The surface that this nanobody covers on its target, acylphosphatase, a small enzyme that hydrolyses acylphosphates, combines one face of a helix, the end of a nearby strand and the loop leading into the helix. Every structure and every outcome below is computed; none has been measured at the bench. Whether any of these designs really binds is unknown.

Target sequence: MGRKSIKARIIGSVQGVGFRWHIYTKAKNLGLRGYVRNLKDGTVEAVFSGDDDKVEKMLEHCYKGPSYALVNRVDIENVDKVSEKGFEIRL

Starting nanobody: EVKLVESGGGLVQPGGSLRLSCAASGSISGYPLMGWYRQTPGKQRDLVADIASGGDTNYGDSVKGRFTISRDNTKNTVYLQMNSLKPEDTAVYYCYGMGRLDPVYWGQGTQVTVSS

The predicted pose of the binder on its target:
Amino acid sequence: MGRKSIKARIIGSVQGVGFRWHIYTKAKNLGLRGYVRNLKDGTVEAVFSGDDDKVEKMLEHCYKGPSYALVNRVDIENVDKVSEKGFEIRL
Amino acid sequence: EVKLVESGGGLVQPGGSLRLSCAASGSISGYPLMGWYRQTPGKQRDLVADIASGGDTNYGDSVKGRFTISRDNTKNTVYLQMNSLKPEDTAVYYCYGMGRLDPVYWGQGTQVTVSS
Repeated sequence: MGRKSIKARIIGSVQGVGFRWHIYTKAKNLGLRGYVRNLKDGTVEAVFSGDDDKVEKMLEHCYKGPSYALVNRVDIENVDKVSEKGFEIRL
Repeated sequence: EVKLVESGGGLVQPGGSLRLSCAASGSISGYPLMGWYRQTPGKQRDLVADIASGGDTNYGDSVKGRFTISRDNTKNTVYLQMNSLKPEDTAVYYCYGMGRLDPVYWGQGTQVTVSS
């Protein structure tokens, strides 16, 4: 089964609503590597690496977000390499 | 109100050990993620280690194999065992805790100095 690595930028009312924890728990359950962090422009940046189907499922979680989030758009770009061994929240 | 209280910092010789503790108090019980960052003057805070309430850990590359993080969820307390200390580990160590709706709480920091 194929594998991929992507960087997602999540745009909307997405900070201060538990988005980083939402992503962390879902990514761990899916066995993905990478990270999630808040950016200064109010967006959430996440990198996911793993099996294609698991990354696609993770993207579904990103589009939905936690209950209090309002996700307007998710911008996705392919990336070549993920150095993280697990999944982490970056502060 | 939530407060994080660090203890265990100090001066130690290279090769030595220290154990840091951080206890969370206040109206919030349980933190999904607790851990430690460190900061040297003029630099950004760097991840040292963190541990989720389910037990998953992450470590900074420079401390893997030498530091061990653990937590007692019933006391909302996290511990950092620091072995084989090097002068490069000299920093202010900040405890942090993350709540479920993404608030981050920081302690006031404790100085660790590794010097002969």

Both chains are numbered sequentially from their first residue. On the target, the helix offers two aromatic residues, W21 and Y24, and two positive ones, R20 and K28. The strand and chain end add nonpolar I89 and L91, and the loop contributes G16, V17 and G18. In the starting model, the nanobody's first binding loop (CDR1) meets W21 and I89, its second (CDR2) meets Y24 and K28, and its third (CDR3) reaches L91, I89, R20 and G18. Each variant is compared with the best design so far, and only a better one replaces it.

The first variant carries D to R at position 56 and L to F at position 101. In CDR2, D56 lies against the target's K28; in CDR3, L101 shares a backbone hydrogen bond with G18 and rests on Y68. The pair is predicted to be deleterious, so the starting design stays. The model gives no reliable placement for either new side chain. One plausible cost is charge, since arginine replaces a negative residue near a positive lysine, but the two effects cannot be separated.

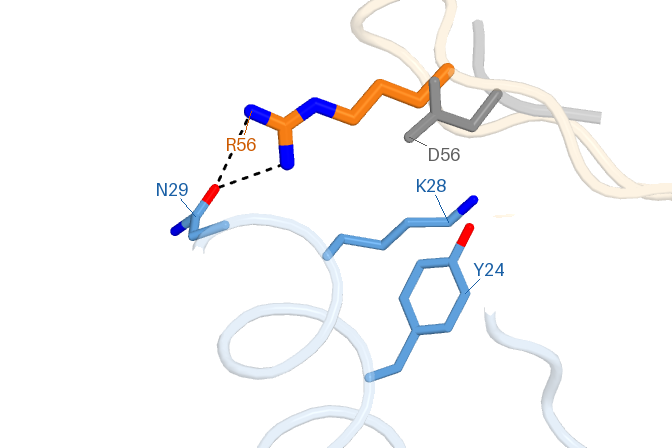
The substitution D to R at position 56, old side chain gray and new one orange, with the target's Y24, K28 and N29 in blue. In every panel, a dashed line is a polar contact in that particular model; only those that persist from model to model count as bonds in the text.

The next variant changes two neighbors in CDR3: L to W at position 101 and D to W at position 102. L101 has the contacts just described, while D102 sits against the target's G18 and R20 and forms a salt bridge with R20. Predicted effect: deleterious, and nothing is carried forward. Where the two tryptophans settle is unclear. Tryptophan has no charge with which to replace the salt bridge, which may explain part of the loss.

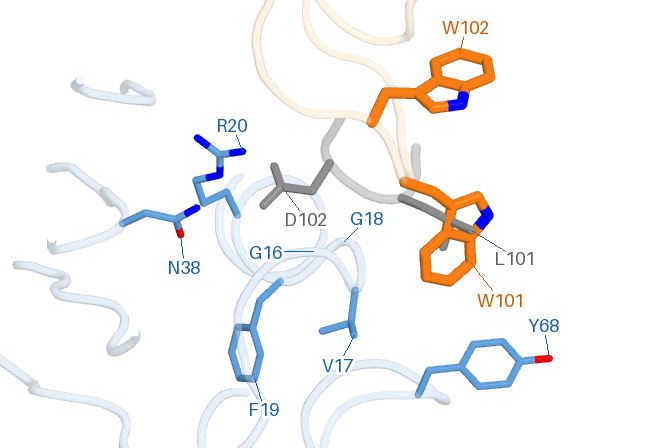
The substitutions L to W at position 101 and D to W at position 102, with the target's G16, V17, G18, F19, R20, N38 and Y68.

Now a single substitution, L to W at position 33 in CDR1, where the leucine packs against the target's I89. This too is predicted to be deleterious, and the best design so far is unchanged. The new side chain has no dependable position in the model. Because nothing else changes, the loss belongs to this substitution; tryptophan's extra bulk is a likely reason.

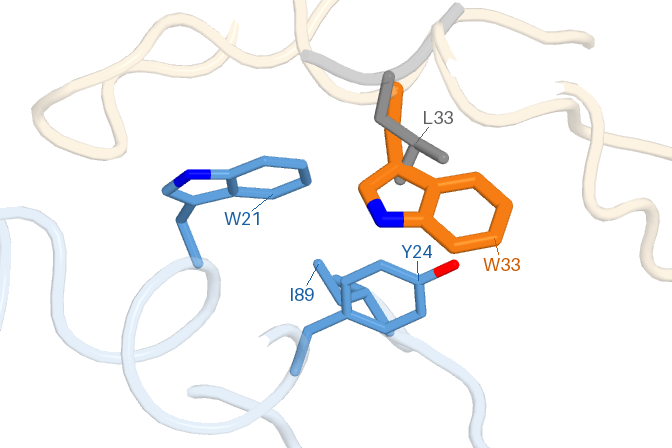
The substitution L to W at position 33, with the target's W21, Y24 and I89.

Another variant combines A to L at position 52 with L to W at position 101. A52, in CDR2, makes a small nonpolar contact with the target's Y24; L101 still has its backbone bond to G18 and its contact with Y68. The combination is predicted to be deleterious and is set aside. Neither replacement can be placed with any certainty. Both side chains are larger than those they replace, so crowding is possible, at one site or both.

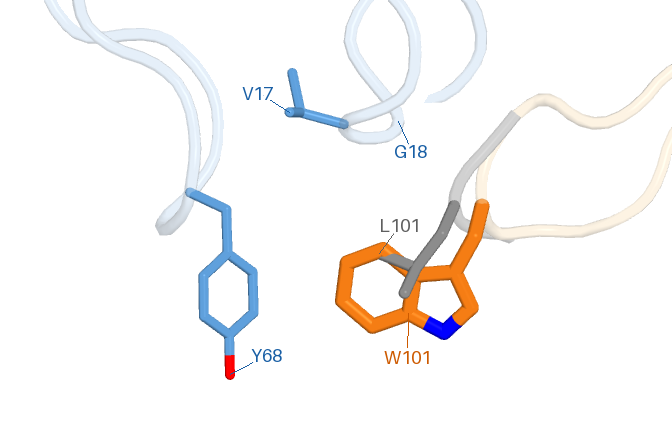
The substitution L to W at position 101, with the target's V17, G18 and Y68.

The following variant makes P to A at position 32 and Y to L at position 96. P32, in CDR1, packs on the target's W21, and Y96, in CDR3, packs on L91. Together they are predicted to be beneficial, and both are carried forward. A32 and L96 keep those same partners, but the nanobody shifts. L33 now also reaches L91, S53 meets W21, and the backbone of G54 hydrogen-bonds to Y24. In exchange, the side chain of Y37 loses its hydrogen bond to the backbone of L91, and D102 loses its packing on G18 and R20. The smaller side chains may permit the shift, though neither can be credited alone.

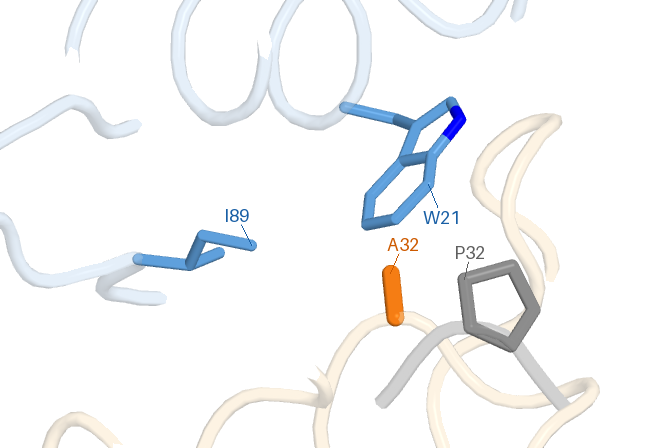
The substitution P to A at position 32, with the target's W21 and I89.

From this new best design, a variant takes D to E at position 50 and S to Y at position 53, both in CDR2. D50 only grazes the target's I89, while S53 packs on W21. The outcome is predicted to be strongly deleterious, and both changes are dropped. The model leaves the new contacts unresolved. Glutamate keeps the negative charge but is longer, which could disturb a tight spot; whether it or the tyrosine is at fault remains open.

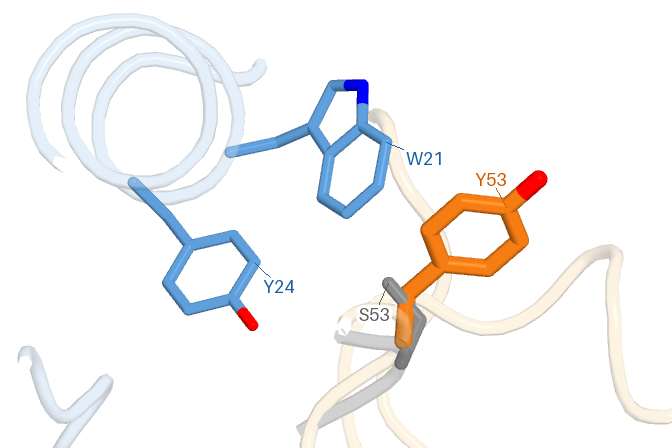
The substitution S to Y at position 53, with the target's W21 and Y24.

Two alanines are then enlarged at once: A to F at position 32 and A to F at position 52. The first packs on the target's W21, the second on Y24. This variant is predicted to be strongly deleterious, so both alanines remain. No trustworthy arrangement emerges for the phenylalanines. They are aromatic, like the residues they would face, but much bulkier than alanine, and lack of room is the simpler inference.

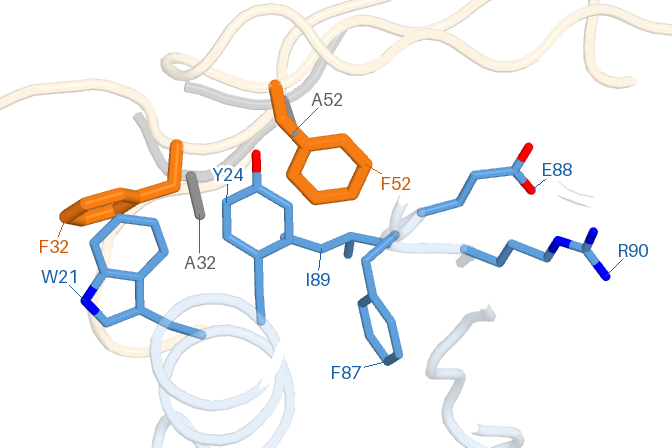
The substitutions A to F at positions 32 and 52, laid onto the earlier design's pose, with the target's W21, Y24, F87, E88, I89 and R90.

Position 53 returns with a different partner: S to Y at position 53, together with P to D at position 103. S53 packs on the target's W21; P103, in CDR3, has no lasting contact with the target. The pair is predicted to be beneficial and becomes part of the best design so far. Y53 stays on W21, D103 still touches nothing steadily, and M98 gives up its contact with I89. A larger aromatic surface against W21 is a reasonable explanation, but the contribution of D103 is not isolated.

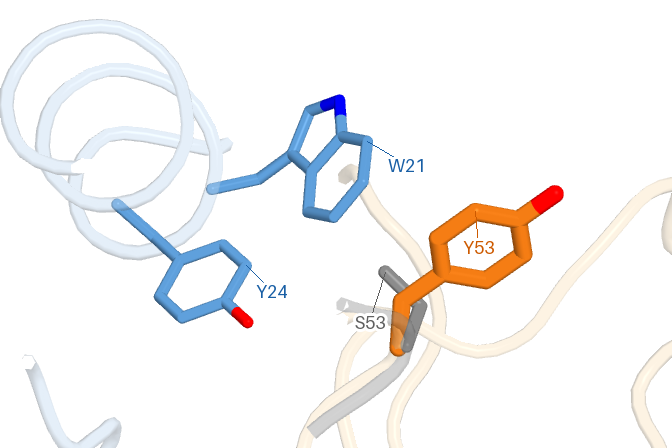
The substitution S to Y at position 53, with the target's W21 and Y24.

Next come L to K at position 33 and D to A at position 56. L33 packs on the target's I89. D56 is now heavily engaged: its side chain hydrogen-bonds to Y24 and to the backbone of F87, forms a salt bridge with K28, and packs on K28 and F87. Losing both residues is predicted to be strongly deleterious, and the variant is rejected. The replacements have no settled position. Alanine cannot supply the charge or the side-chain hydrogen bonds of aspartate, and lysine brings charge to a nonpolar contact; either could matter.

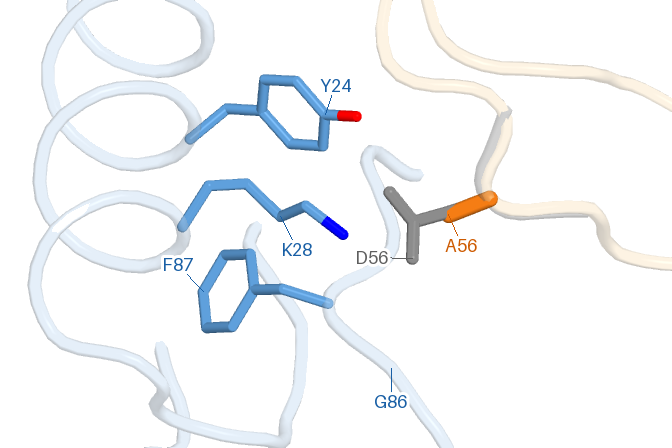
The substitution D to A at position 56, laid onto the earlier design's pose, with the target's Y24, K28, G86 and F87.

A single substitution follows, G to V at position 30 in CDR1. The glycine makes no steady contact with the target. The change is predicted to be beneficial, and V30 is kept. Valine now packs on the target's W21, adding nonpolar surface where glycine has no side chain to offer. Here the gain can be assigned to one residue.

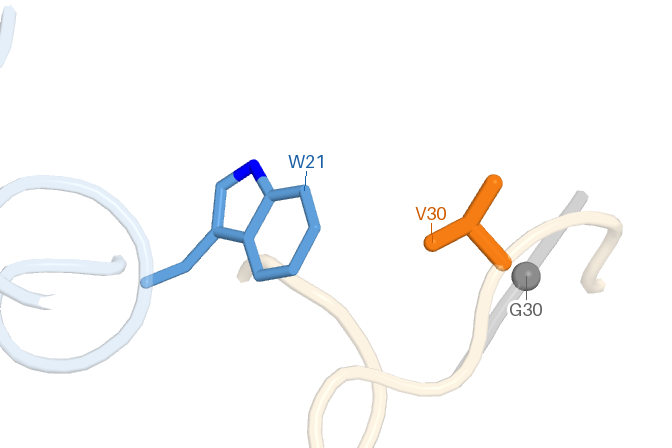
The substitution G to V at position 30, with the target's W21.

The variant after that strips two side chains, with D to G at position 50 and V to G at position 104. D50 lies at the margin of the target's I89, and V104, in CDR3, makes only light contact with L91. The double change is predicted to be strongly deleterious, leaving the best design so far intact. Neither glycine holds a steady contact. Such slight lost contacts do not explain so large a drop; glycine's added backbone flexibility may contribute.

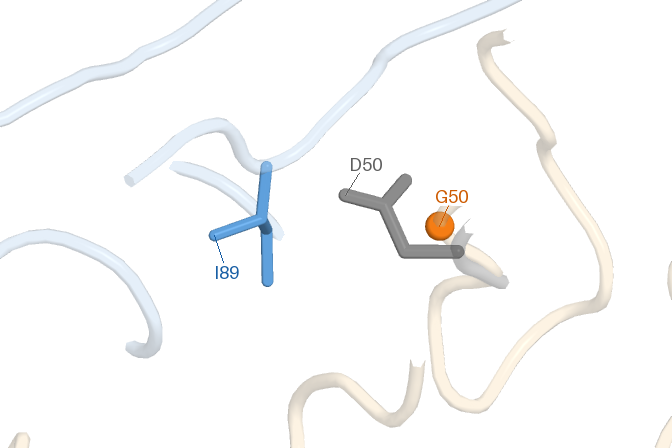
The substitution D to G at position 50, with the target's I89.

Proline is tried at two positions: G to P at 54 and L to P at 101. The backbone of G54 hydrogen-bonds to the target's Y24, while L101 now brushes lightly against G16, V17 and G18. The prediction is strongly deleterious, and neither proline is retained. Their contacts cannot be read from the model. Proline stiffens the backbone and lacks its usual N–H group, which may suit one or both loops poorly.

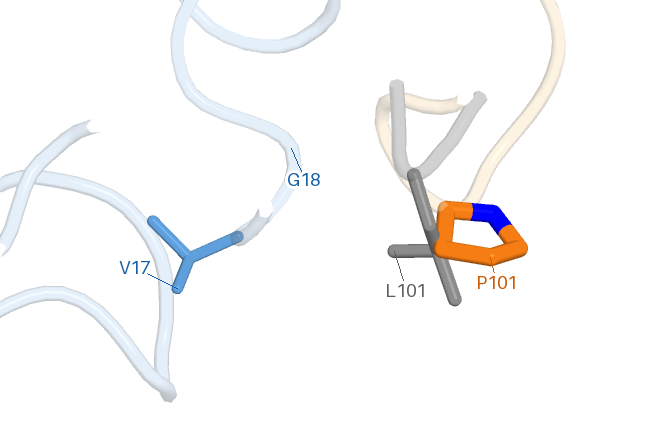
The substitution L to P at position 101, with the target's V17 and G18.

At position 96 alone, L to N replaces the leucine that packs on the target's L91. This is predicted to be strongly deleterious, and L96 stays. N96 makes only a faint contact with L91. M98 gains packing on I89 and L91, yet this does not rescue the variant. A polar side chain is a poor match for a nonpolar neighbor, the likeliest reason for the loss.

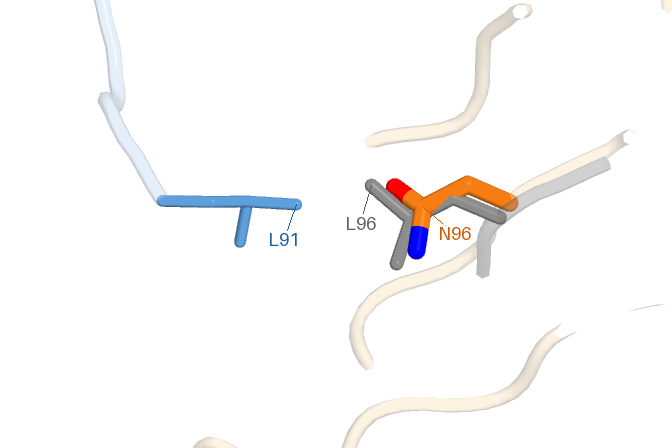
The substitution L to N at position 96, with the target's L91.

Another pair sets G to F at position 55 beside R to Y at position 100. G55 lightly meets the target's Y24, and R100, in CDR3, packs on W21. The variant is predicted to be strongly deleterious and goes no further. Y100 still packs on W21, but F55 finds no steady partner and the nanobody moves. V30 and Y53 leave W21, and the backbone bond from G54 to Y24 disappears. A52 gains W21, while D102 packs on G18 and its side chain hydrogen-bonds to the backbone of F19. The lost contacts may outweigh these gains; which substitution causes the shift is unknown.

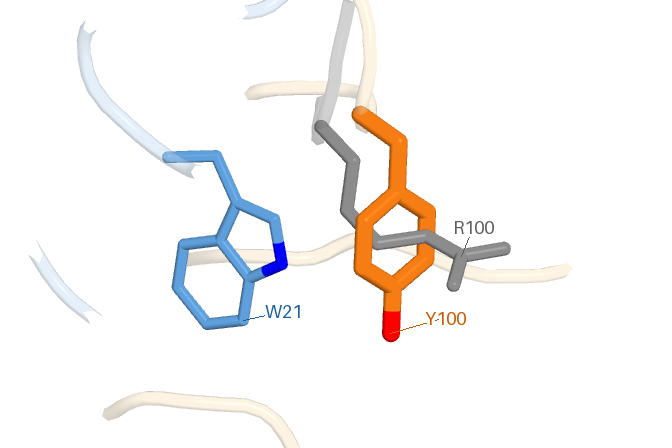
The substitution R to Y at position 100, with the target's W21.

CDR2 is tested again with D to T at position 56 and T to L at position 57. D56 has the network described earlier, with Y24, K28 and F87 of the target; T57 just reaches E88. Together the changes are predicted to be deleterious, so D56 and T57 remain. T56 keeps a side-chain hydrogen bond to the backbone of F87 and packs on F87 and E88, but the salt bridge to K28 and the bond to Y24 are gone. L57 touches E88 no more firmly than before, and W106 gains packing on L91. Threonine's lack of charge fits the loss, though the pairing leaves some doubt.

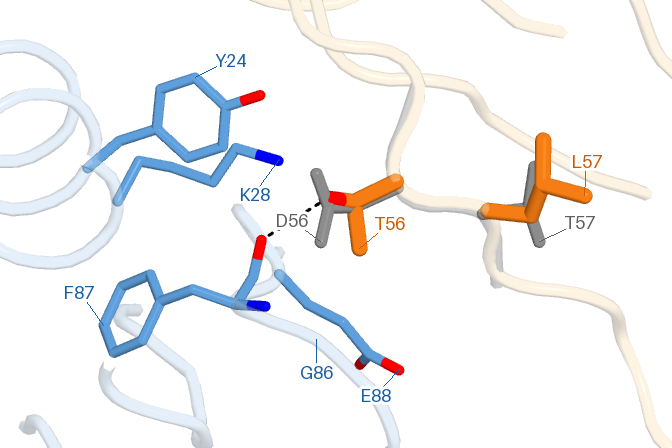
The substitutions D to T at position 56 and T to L at position 57, with the target's Y24, K28, G86, F87 and E88.

Then D to M at position 50 is joined with G to W at position 54. D50 barely meets the target's I89, and G54 contributes its backbone hydrogen bond to Y24. The pair is predicted to be beneficial and is carried forward. W54 keeps that bond and packs across W21, Y24, T25 and K28, while M50 makes a marginal contact with L91. A52 also gains I89, and D56 gains packing on Y24. The broad aromatic side chain probably accounts for much of the new contact, but the benefit belongs to the pair.

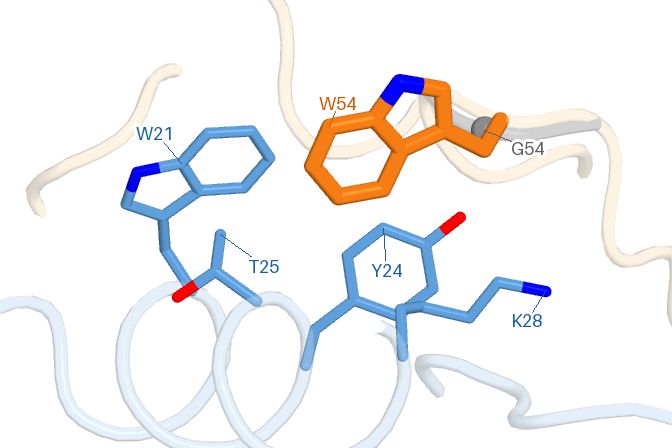
The substitution G to W at position 54, with the target's W21, Y24, T25 and K28.

This last variant is the overall best, and it is predicted to be a large improvement on the starting design.

Final nanobody: EVKLVESGGGLVQPGGSLRLSCAASGSISVYALMGWYRQTPGKQRDLVAMIAYWGDTNYGDSVKGRFTISRDNTKNTVYLQMNSLKPEDTAVYYCLGMGRLDDVYWGQGTQVTVSS

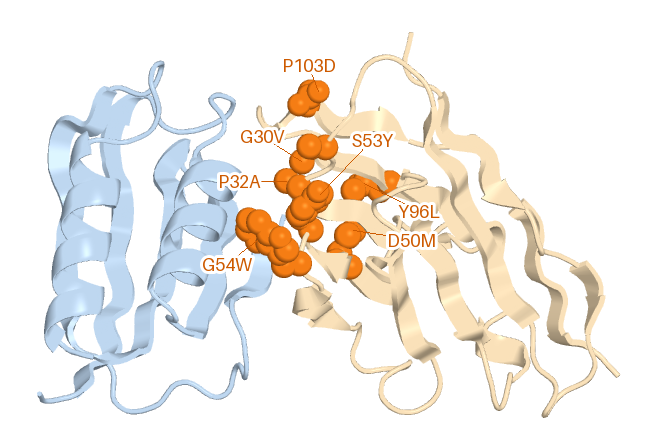
The whole final complex, target pale blue and nanobody pale orange, with the side chains that differ from the start as orange spheres.

What, then, does this target want from a binder? The predictions favor nonpolar and aromatic cover over the target's W21 and Y24. V30 is the clearest case, since it helps alone. Y53 and W54 fit the same pattern, but each succeeds alongside another substitution, and Y53 also appears in a variant that fails. Positions 32 and 52 seem to call for small side chains: alanine serves at both, and every larger replacement tried from alanine comes in a losing pair.

Toward the target's I89 and L91, the predictions favor leucine at positions 33 and 96. Tryptophan at 33 and asparagine at 96 each fail alone, so both excess bulk and misplaced polarity are worth avoiding. At position 56, keep aspartate, which answers K28 with opposite charge and also bonds to Y24 and the backbone of F87. Arginine, alanine and threonine all accompany losses there, though never alone. D102 likewise pairs with R20 in the final model and bonds through its side chain to the backbone of G16, V17 and G18; its one replacement, tryptophan, fails in a pair.

Leave L101 in place, as phenylalanine, tryptophan and proline all appear in losing pairs. Position 50 is less certain: methionine arrives with a gain, glutamate and glycine with large losses, and its slight contacts do not explain why. The safest reading is to build broad nonpolar cover over the helix, preserve the acidic partners of K28 and R20, and add bulk only where the model shows room for it.